# Substitutions in a minibinder against a putative restriction endonuclease domain

The target was a bacterial putative restriction endonuclease domain-containing protein.

Target sequence: MIRSKSRLAYYASGNLTIYYNAEQLKKRDFCGSDFFVVLDTEKRPRKSWVVWGEQGKYPDVIVEILSDSTANIDRNNKKILYQNTFRTPNYFGFDPNTLELQGFRLIDGQYQAISPNEQGYLWSEQLGLYLGIFDRKLRYFTADGQLVPTPQEAELQQRQAKEQALLEKERERQAKEKLAQKLRELGIDPDAI

Starting binder sequence: MTRIRVMHMENPSPEEVITFLFQFYLEVRDQGIEPKDFRIQTVFYDDGSVDIFLDLFRPIKRR

Binding was never measured; all structures and outcomes described here were computed predictions.

## Methionine in place of Val17

With methionine in place of Val17, the binder was expected to bind about as tightly as the starting design, the first incumbent. On the binder's helix, valine had only grazed target Tyr10, whereas methionine packed against it. Binder Arg39 and Ile40 lost hydrogen bonds, perhaps offsetting that contact, and valine stayed.

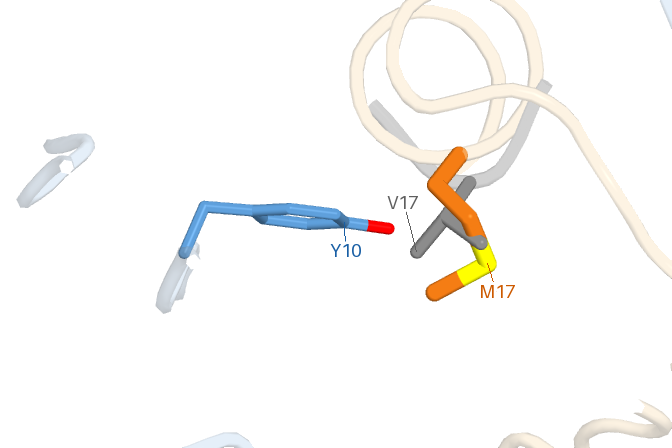
Methionine (orange) in place of Val17 (gray), with target Tyr10 (blue). Throughout, dashed lines are the polar contacts of just the one model drawn; the text counts only contacts that most of the models share.

## Tyrosine in place of Phe22, lysine in place of Arg29

The predicted affinity of the variant with tyrosine in place of Phe22 and lysine in place of Arg29 was lower than the incumbent's. In the helix, Phe22 had rested against target Phe35, Val63, Leu138 and Tyr140, while Arg29 formed a salt bridge with target Asp34. Neither replacement could be placed reliably. Burying a hydroxyl may have been costly, but the substitutions were not separated, and both were dropped.

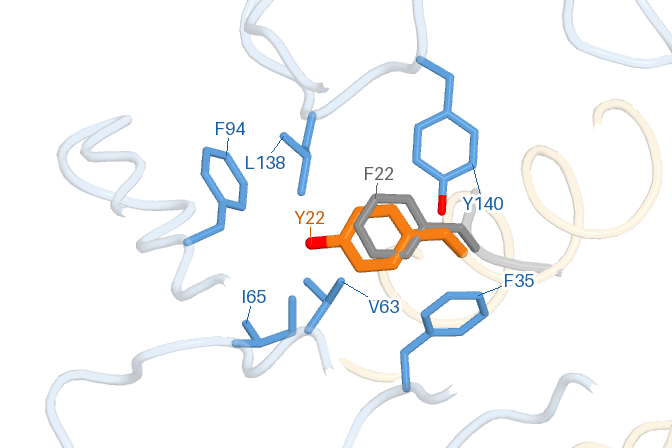
Tyrosine in place of Phe22, with target Phe35, Val63, Leu138 and Tyr140.

## Alanine in place of Gln41

Carrying alanine in place of Gln41, the binder was predicted to attach about as firmly as the incumbent. Glutamine, on the second strand, had hydrogen-bonded to the backbone of target Arg46; alanine made no lasting contact. That bond appeared dispensable, although Gln41 was retained.

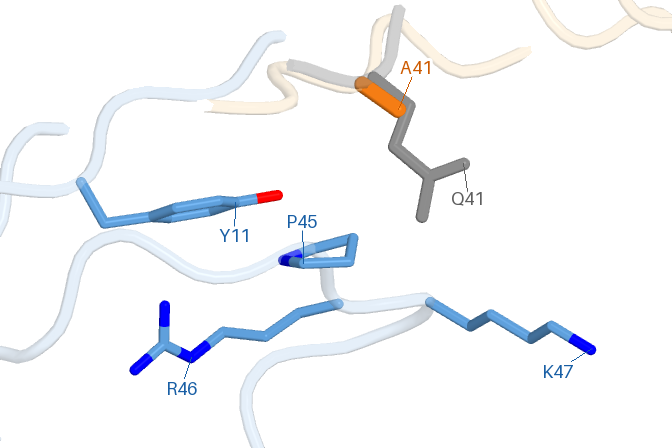
Alanine in place of Gln41, with target Tyr11, Pro45, Arg46 and Lys47.

## Tryptophan in place of Glu15, leucine in place of Arg39

Tryptophan in place of Glu15 and leucine in place of Arg39 left predicted affinity about level. Tryptophan lay against target Leu129 from the helix, as glutamate had. On the second strand, leucine preserved the packing with target Leu16 but could not make arginine's hydrogen bond to the backbone of target Lys47. Neither was kept.

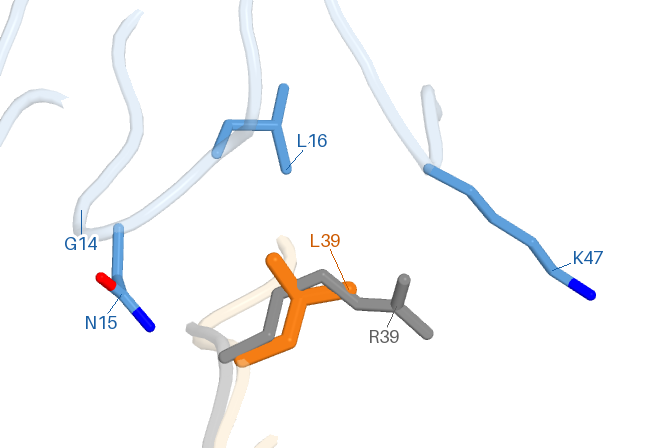
Leucine in place of Arg39, with target Leu16 and Lys47.

## Serine in place of Arg39

With serine in place of Arg39, binding was expected to be about as tight as before. The short side chain gave up arginine's packing and hydrogen bond, merely brushing target Gly14, Asn15 and Leu16. Arginine therefore seemed to contribute little, and the incumbent stood.

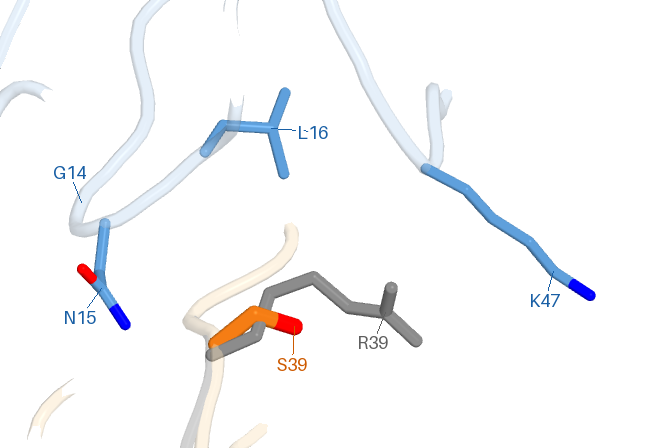
Serine in place of Arg39, with target Gly14, Asn15, Leu16 and Lys47.

## Phenylalanine in place of Pro14

The modelled affinity of the variant with phenylalanine in place of Pro14 was far higher than the incumbent's. Near the start of the helix, proline had touched target Arg7 and Tyr10. Phenylalanine kept both and extended to target Val37, Leu39 and Leu127, probably covering a hydrophobic patch beyond proline's reach. Binder Ile18 also traded target Phe35 for Leu127 and Leu129. This variant became the incumbent.

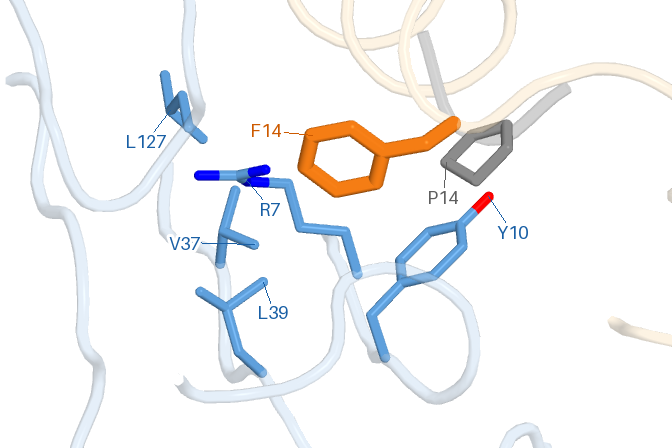
Phenylalanine in place of Pro14, with target Arg7, Tyr10, Val37, Leu39 and Leu127.

## Tyrosine in place of Phe20

Carrying tyrosine in place of Phe20, the binder was predicted to hold the target with much the same firmness. Either ring at this helix position leaned on target Pro151, and the added hydroxyl found no hydrogen-bond partner on the target. Phe20 remained.

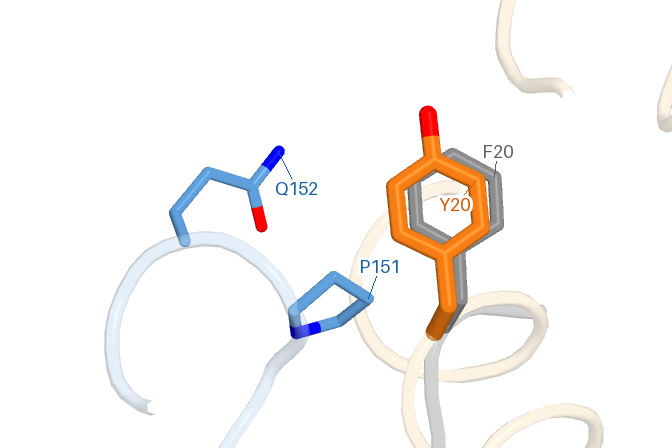
Tyrosine in place of Phe20, with target Pro151 and Gln152.

## Tryptophan in place of Ile18

Tryptophan in place of Ile18 brought a large loss in predicted affinity. Isoleucine had packed from the helix against target Leu127, Leu129 and Tyr140. Tryptophan left Leu129, added target Phe35, Val37 and Val61, and hydrogen-bonded to Tyr140, but binder Met7, Ile40 and Gln41 lost packing. The bulky indole may have kept the rest of the binder from seating properly, and it was rejected.

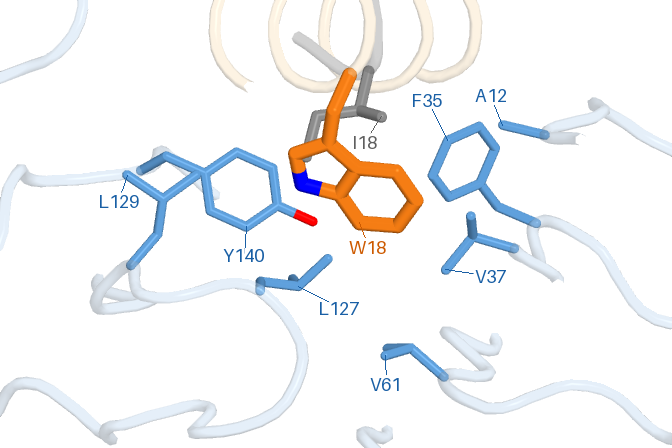
Tryptophan in place of Ile18, with target Phe35, Val37, Val61, Leu127, Leu129 and Tyr140.

## Phenylalanine in place of Glu15

With phenylalanine in place of Glu15, the binder was expected to bind about as tightly as the incumbent. The ring met target Leu129, just as glutamate and tryptophan had, suggesting that this contact depended little on charge or aromatic character. Glu15 stayed.

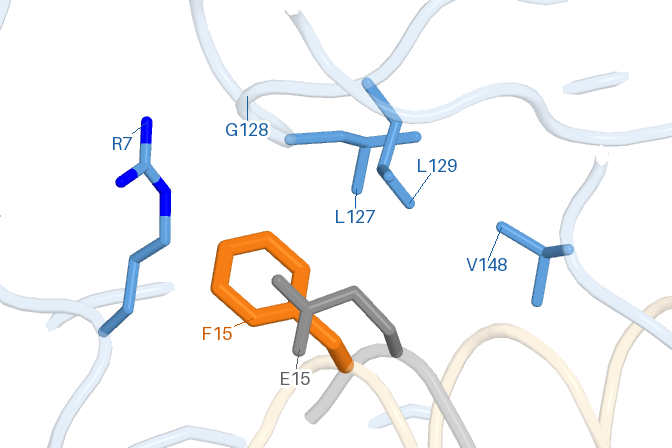
Phenylalanine in place of Glu15, with target Leu127, Leu129 and Val148.

## Tryptophan in place of Leu21

The computed affinity of the variant with tryptophan in place of Leu21 roughly matched the incumbent's. In mid-helix, leucine had sat against target Ala12, while tryptophan spread over target Ser13, Gly14 and Phe35. Other helix residues both gained and lost contacts, possibly an even exchange, and leucine was retained.

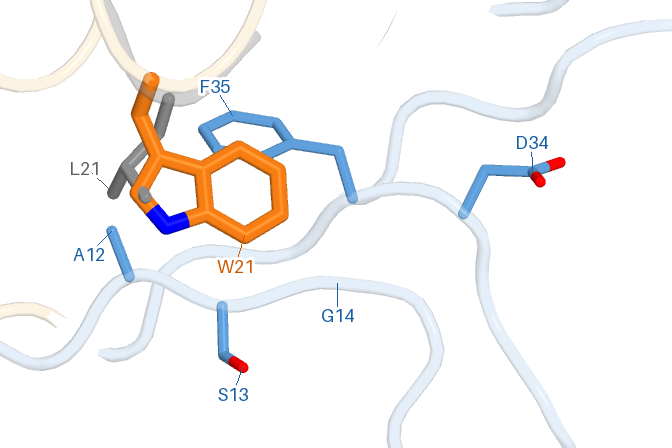
Tryptophan in place of Leu21, with target Ala12, Ser13, Gly14 and Phe35.

## Phenylalanine in place of Leu26

Carrying phenylalanine in place of Leu26, the binder was predicted to attach with about equal firmness. Late in the helix, the ring kept leucine's contact with target Ile65 and added target Phe94 and Leu138. The contacts did not explain why broader hydrophobic packing brought no benefit. The incumbent stood.

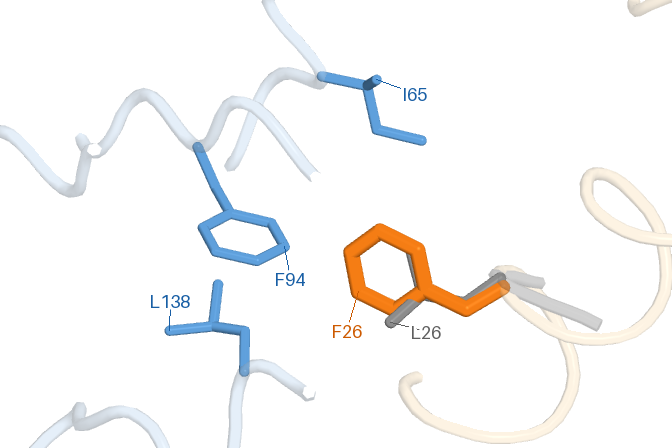
Phenylalanine in place of Leu26, with target Ile65, Phe94 and Leu138.

## Serine in place of Leu21, lysine in place of Tyr25

Serine in place of Leu21 and lysine in place of Tyr25 produced a loss in predicted affinity. Serine touched target Phe35 instead of Ala12. A helical turn away, tyrosine had covered target Gly14, Asn15 and Asp34, hydrogen-bonding to the last. Lysine made a salt bridge with Asp34 and a hydrogen bond to Asn15 but left Gly14. Reduced nonpolar packing at either position may have outweighed the new polar contacts, and the pair was dropped.

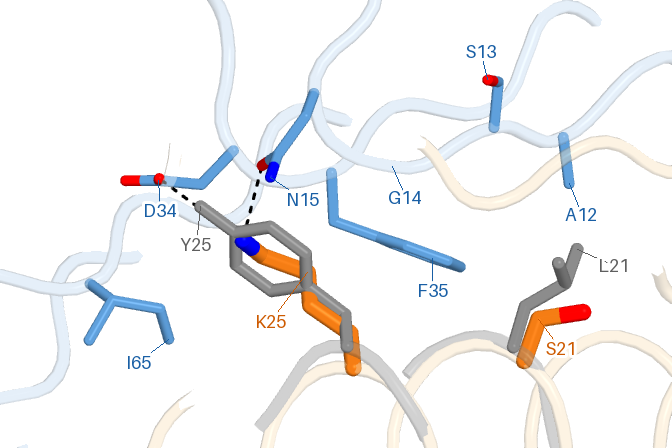
Serine in place of Leu21 and lysine in place of Tyr25, with target Ala12, Gly14, Asn15, Asp34 and Phe35.

## Tryptophan in place of Phe14

With tryptophan in place of Phe14, the binder was expected to bind less tightly. Tryptophan still met target Arg7, Tyr10, Leu39 and Leu127 but missed Val37, and binder Ile18 came away from target Leu127 and Leu129. The patch probably fitted the smaller ring better, and Phe14 was kept.

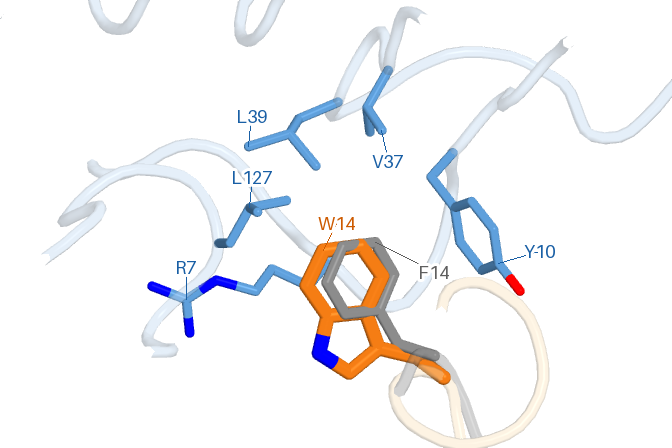
Tryptophan in place of Phe14, with target Arg7, Tyr10, Val37, Leu39 and Leu127.

## Phenylalanine in place of Tyr25, valine in place of Thr42

The predicted affinity of the variant with phenylalanine in place of Tyr25 and valine in place of Thr42 was close to the incumbent's. Phenylalanine still covered target Gly14, Asn15 and Asp34, without the hydrogen bond to Asp34. On the second strand, valine lost threonine's bond to the backbone of target Ala12 and only skimmed target Tyr11, Ala12 and Pro45. Neither hydroxyl seemed essential, but the pair was not adopted.

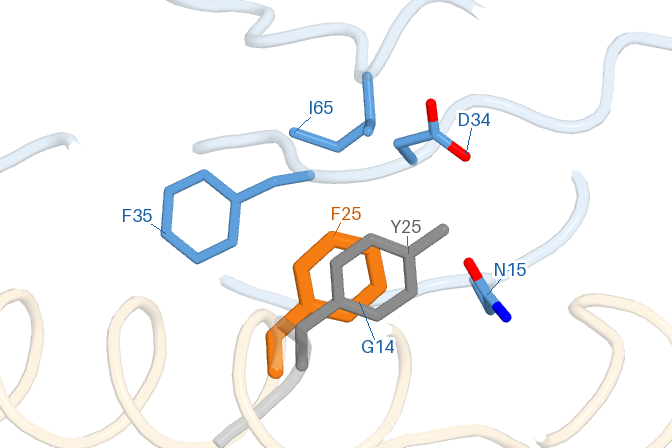
Phenylalanine in place of Tyr25, with target Gly14, Asn15 and Asp34.

## Tryptophan in place of Phe20, alanine in place of Phe22

Carrying tryptophan in place of Phe20 and alanine in place of Phe22, the binder was predicted to attach less firmly. Tryptophan maintained the contact with target Pro151. Phe22 had nestled among target Phe35, Val63, Ile65, Leu138 and Tyr140, whereas alanine scarcely reached Phe35 and Tyr140. An underfilled pocket was the likelier cause, though neither substitution was tested alone. Both were discarded.

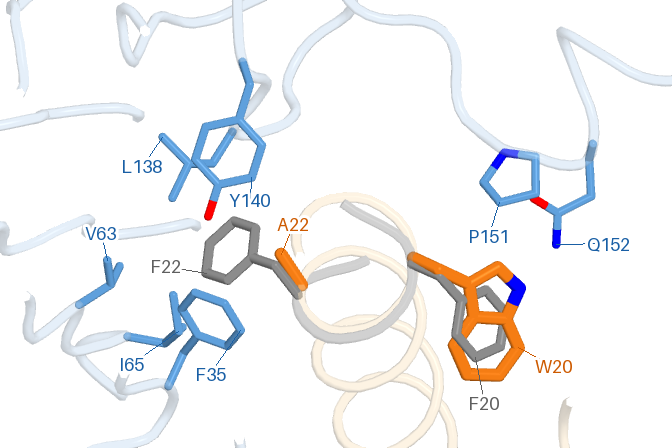
Tryptophan in place of Phe20 and alanine in place of Phe22, with target Phe35, Leu138, Tyr140 and Pro151.

## Leucine in place of Phe22

Leucine in place of Phe22 gave a gain in predicted affinity. It kept target Phe35, Leu138 and Tyr140 while giving up Val63 and Ile65. Next to it, binder Leu21 gained target Ser13 and Phe35, and binder Gln23 gained target Arg139. A smaller but still substantial hydrophobic side chain may have let the helix settle better. This variant, which retained Phe14, became the incumbent.

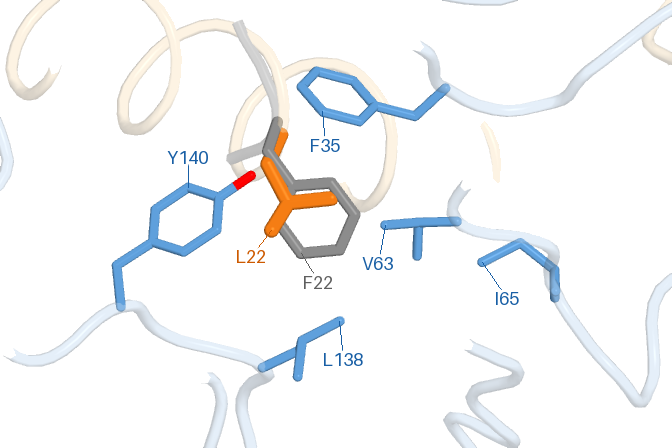
Leucine in place of Phe22, with target Phe35, Val63, Ile65, Leu138 and Tyr140.

## Arginine in place of Tyr25, glutamate in place of Arg39

With arginine in place of Tyr25 and glutamate in place of Arg39, the binder was expected to bind more tightly. Arg25 kept tyrosine's packing with target Gly14, Asp34 and Ile65, lost Asn15, and engaged Asp34 through both a salt bridge and a hydrogen bond to its backbone. Binder Arg29 left Asp34 to lie against target Pro96 and hydrogen-bond to target Asn97. Glu39 retained target Leu16 but not Lys47.

Arginine's flat, charged end may have combined ring-like packing with attraction to the aspartate, although neither substitution could be credited alone. Both were carried forward.

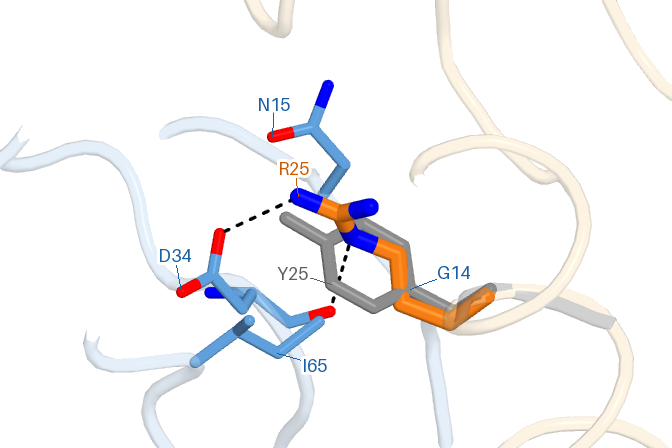
Arginine in place of Tyr25, with target Gly14, Asn15, Asp34 and Ile65.

## The resulting design

The best design carried Phe14, Leu22, Arg25 and Glu39, and was predicted to bind far more tightly than the starting design.

Final binder sequence: MTRIRVMHMENPSFEEVITFLLQFRLEVRDQGIEPKDFEIQTVFYDDGSVDIFLDLFRPIKRR

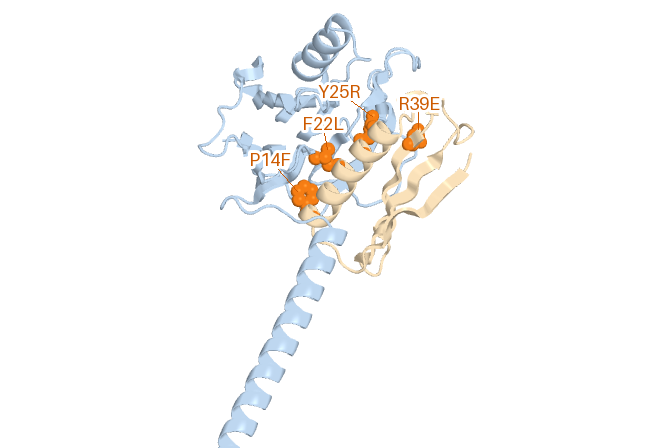
The whole final complex, with the target in pale blue, the binder in pale orange and side chains that differ from the start as orange spheres.

## What the predictions favored

The predictions favored a helix with well-fitted hydrophobic side chains, beside a strand hydrogen-bonded to target Ala12, Ser13 and Gly14. Binder position 14 did best with phenylalanine reaching target Val37, Leu39 and Leu127. Position 18 strongly preferred isoleucine to tryptophan, and position 22 did best with leucine against target Phe35, Leu138 and Tyr140. Facing target Asp34, position 25 accepted an aromatic ring but fared best as arginine, tested only alongside Glu39. Binder positions 15, 17, 20, 26, 39 and 41 each tolerated a lone substitution, and position 21 accepted a larger hydrophobic residue.

The choices to avoid were proline at 14 and tryptophan at 14 or 18. Tyrosine or alanine at 22, serine at 21 and lysine at 25 or 29 were also suspect, though each appeared only in a pair. Overall, the predictions favored side chains matched to the available space over those that simply touched more of the target.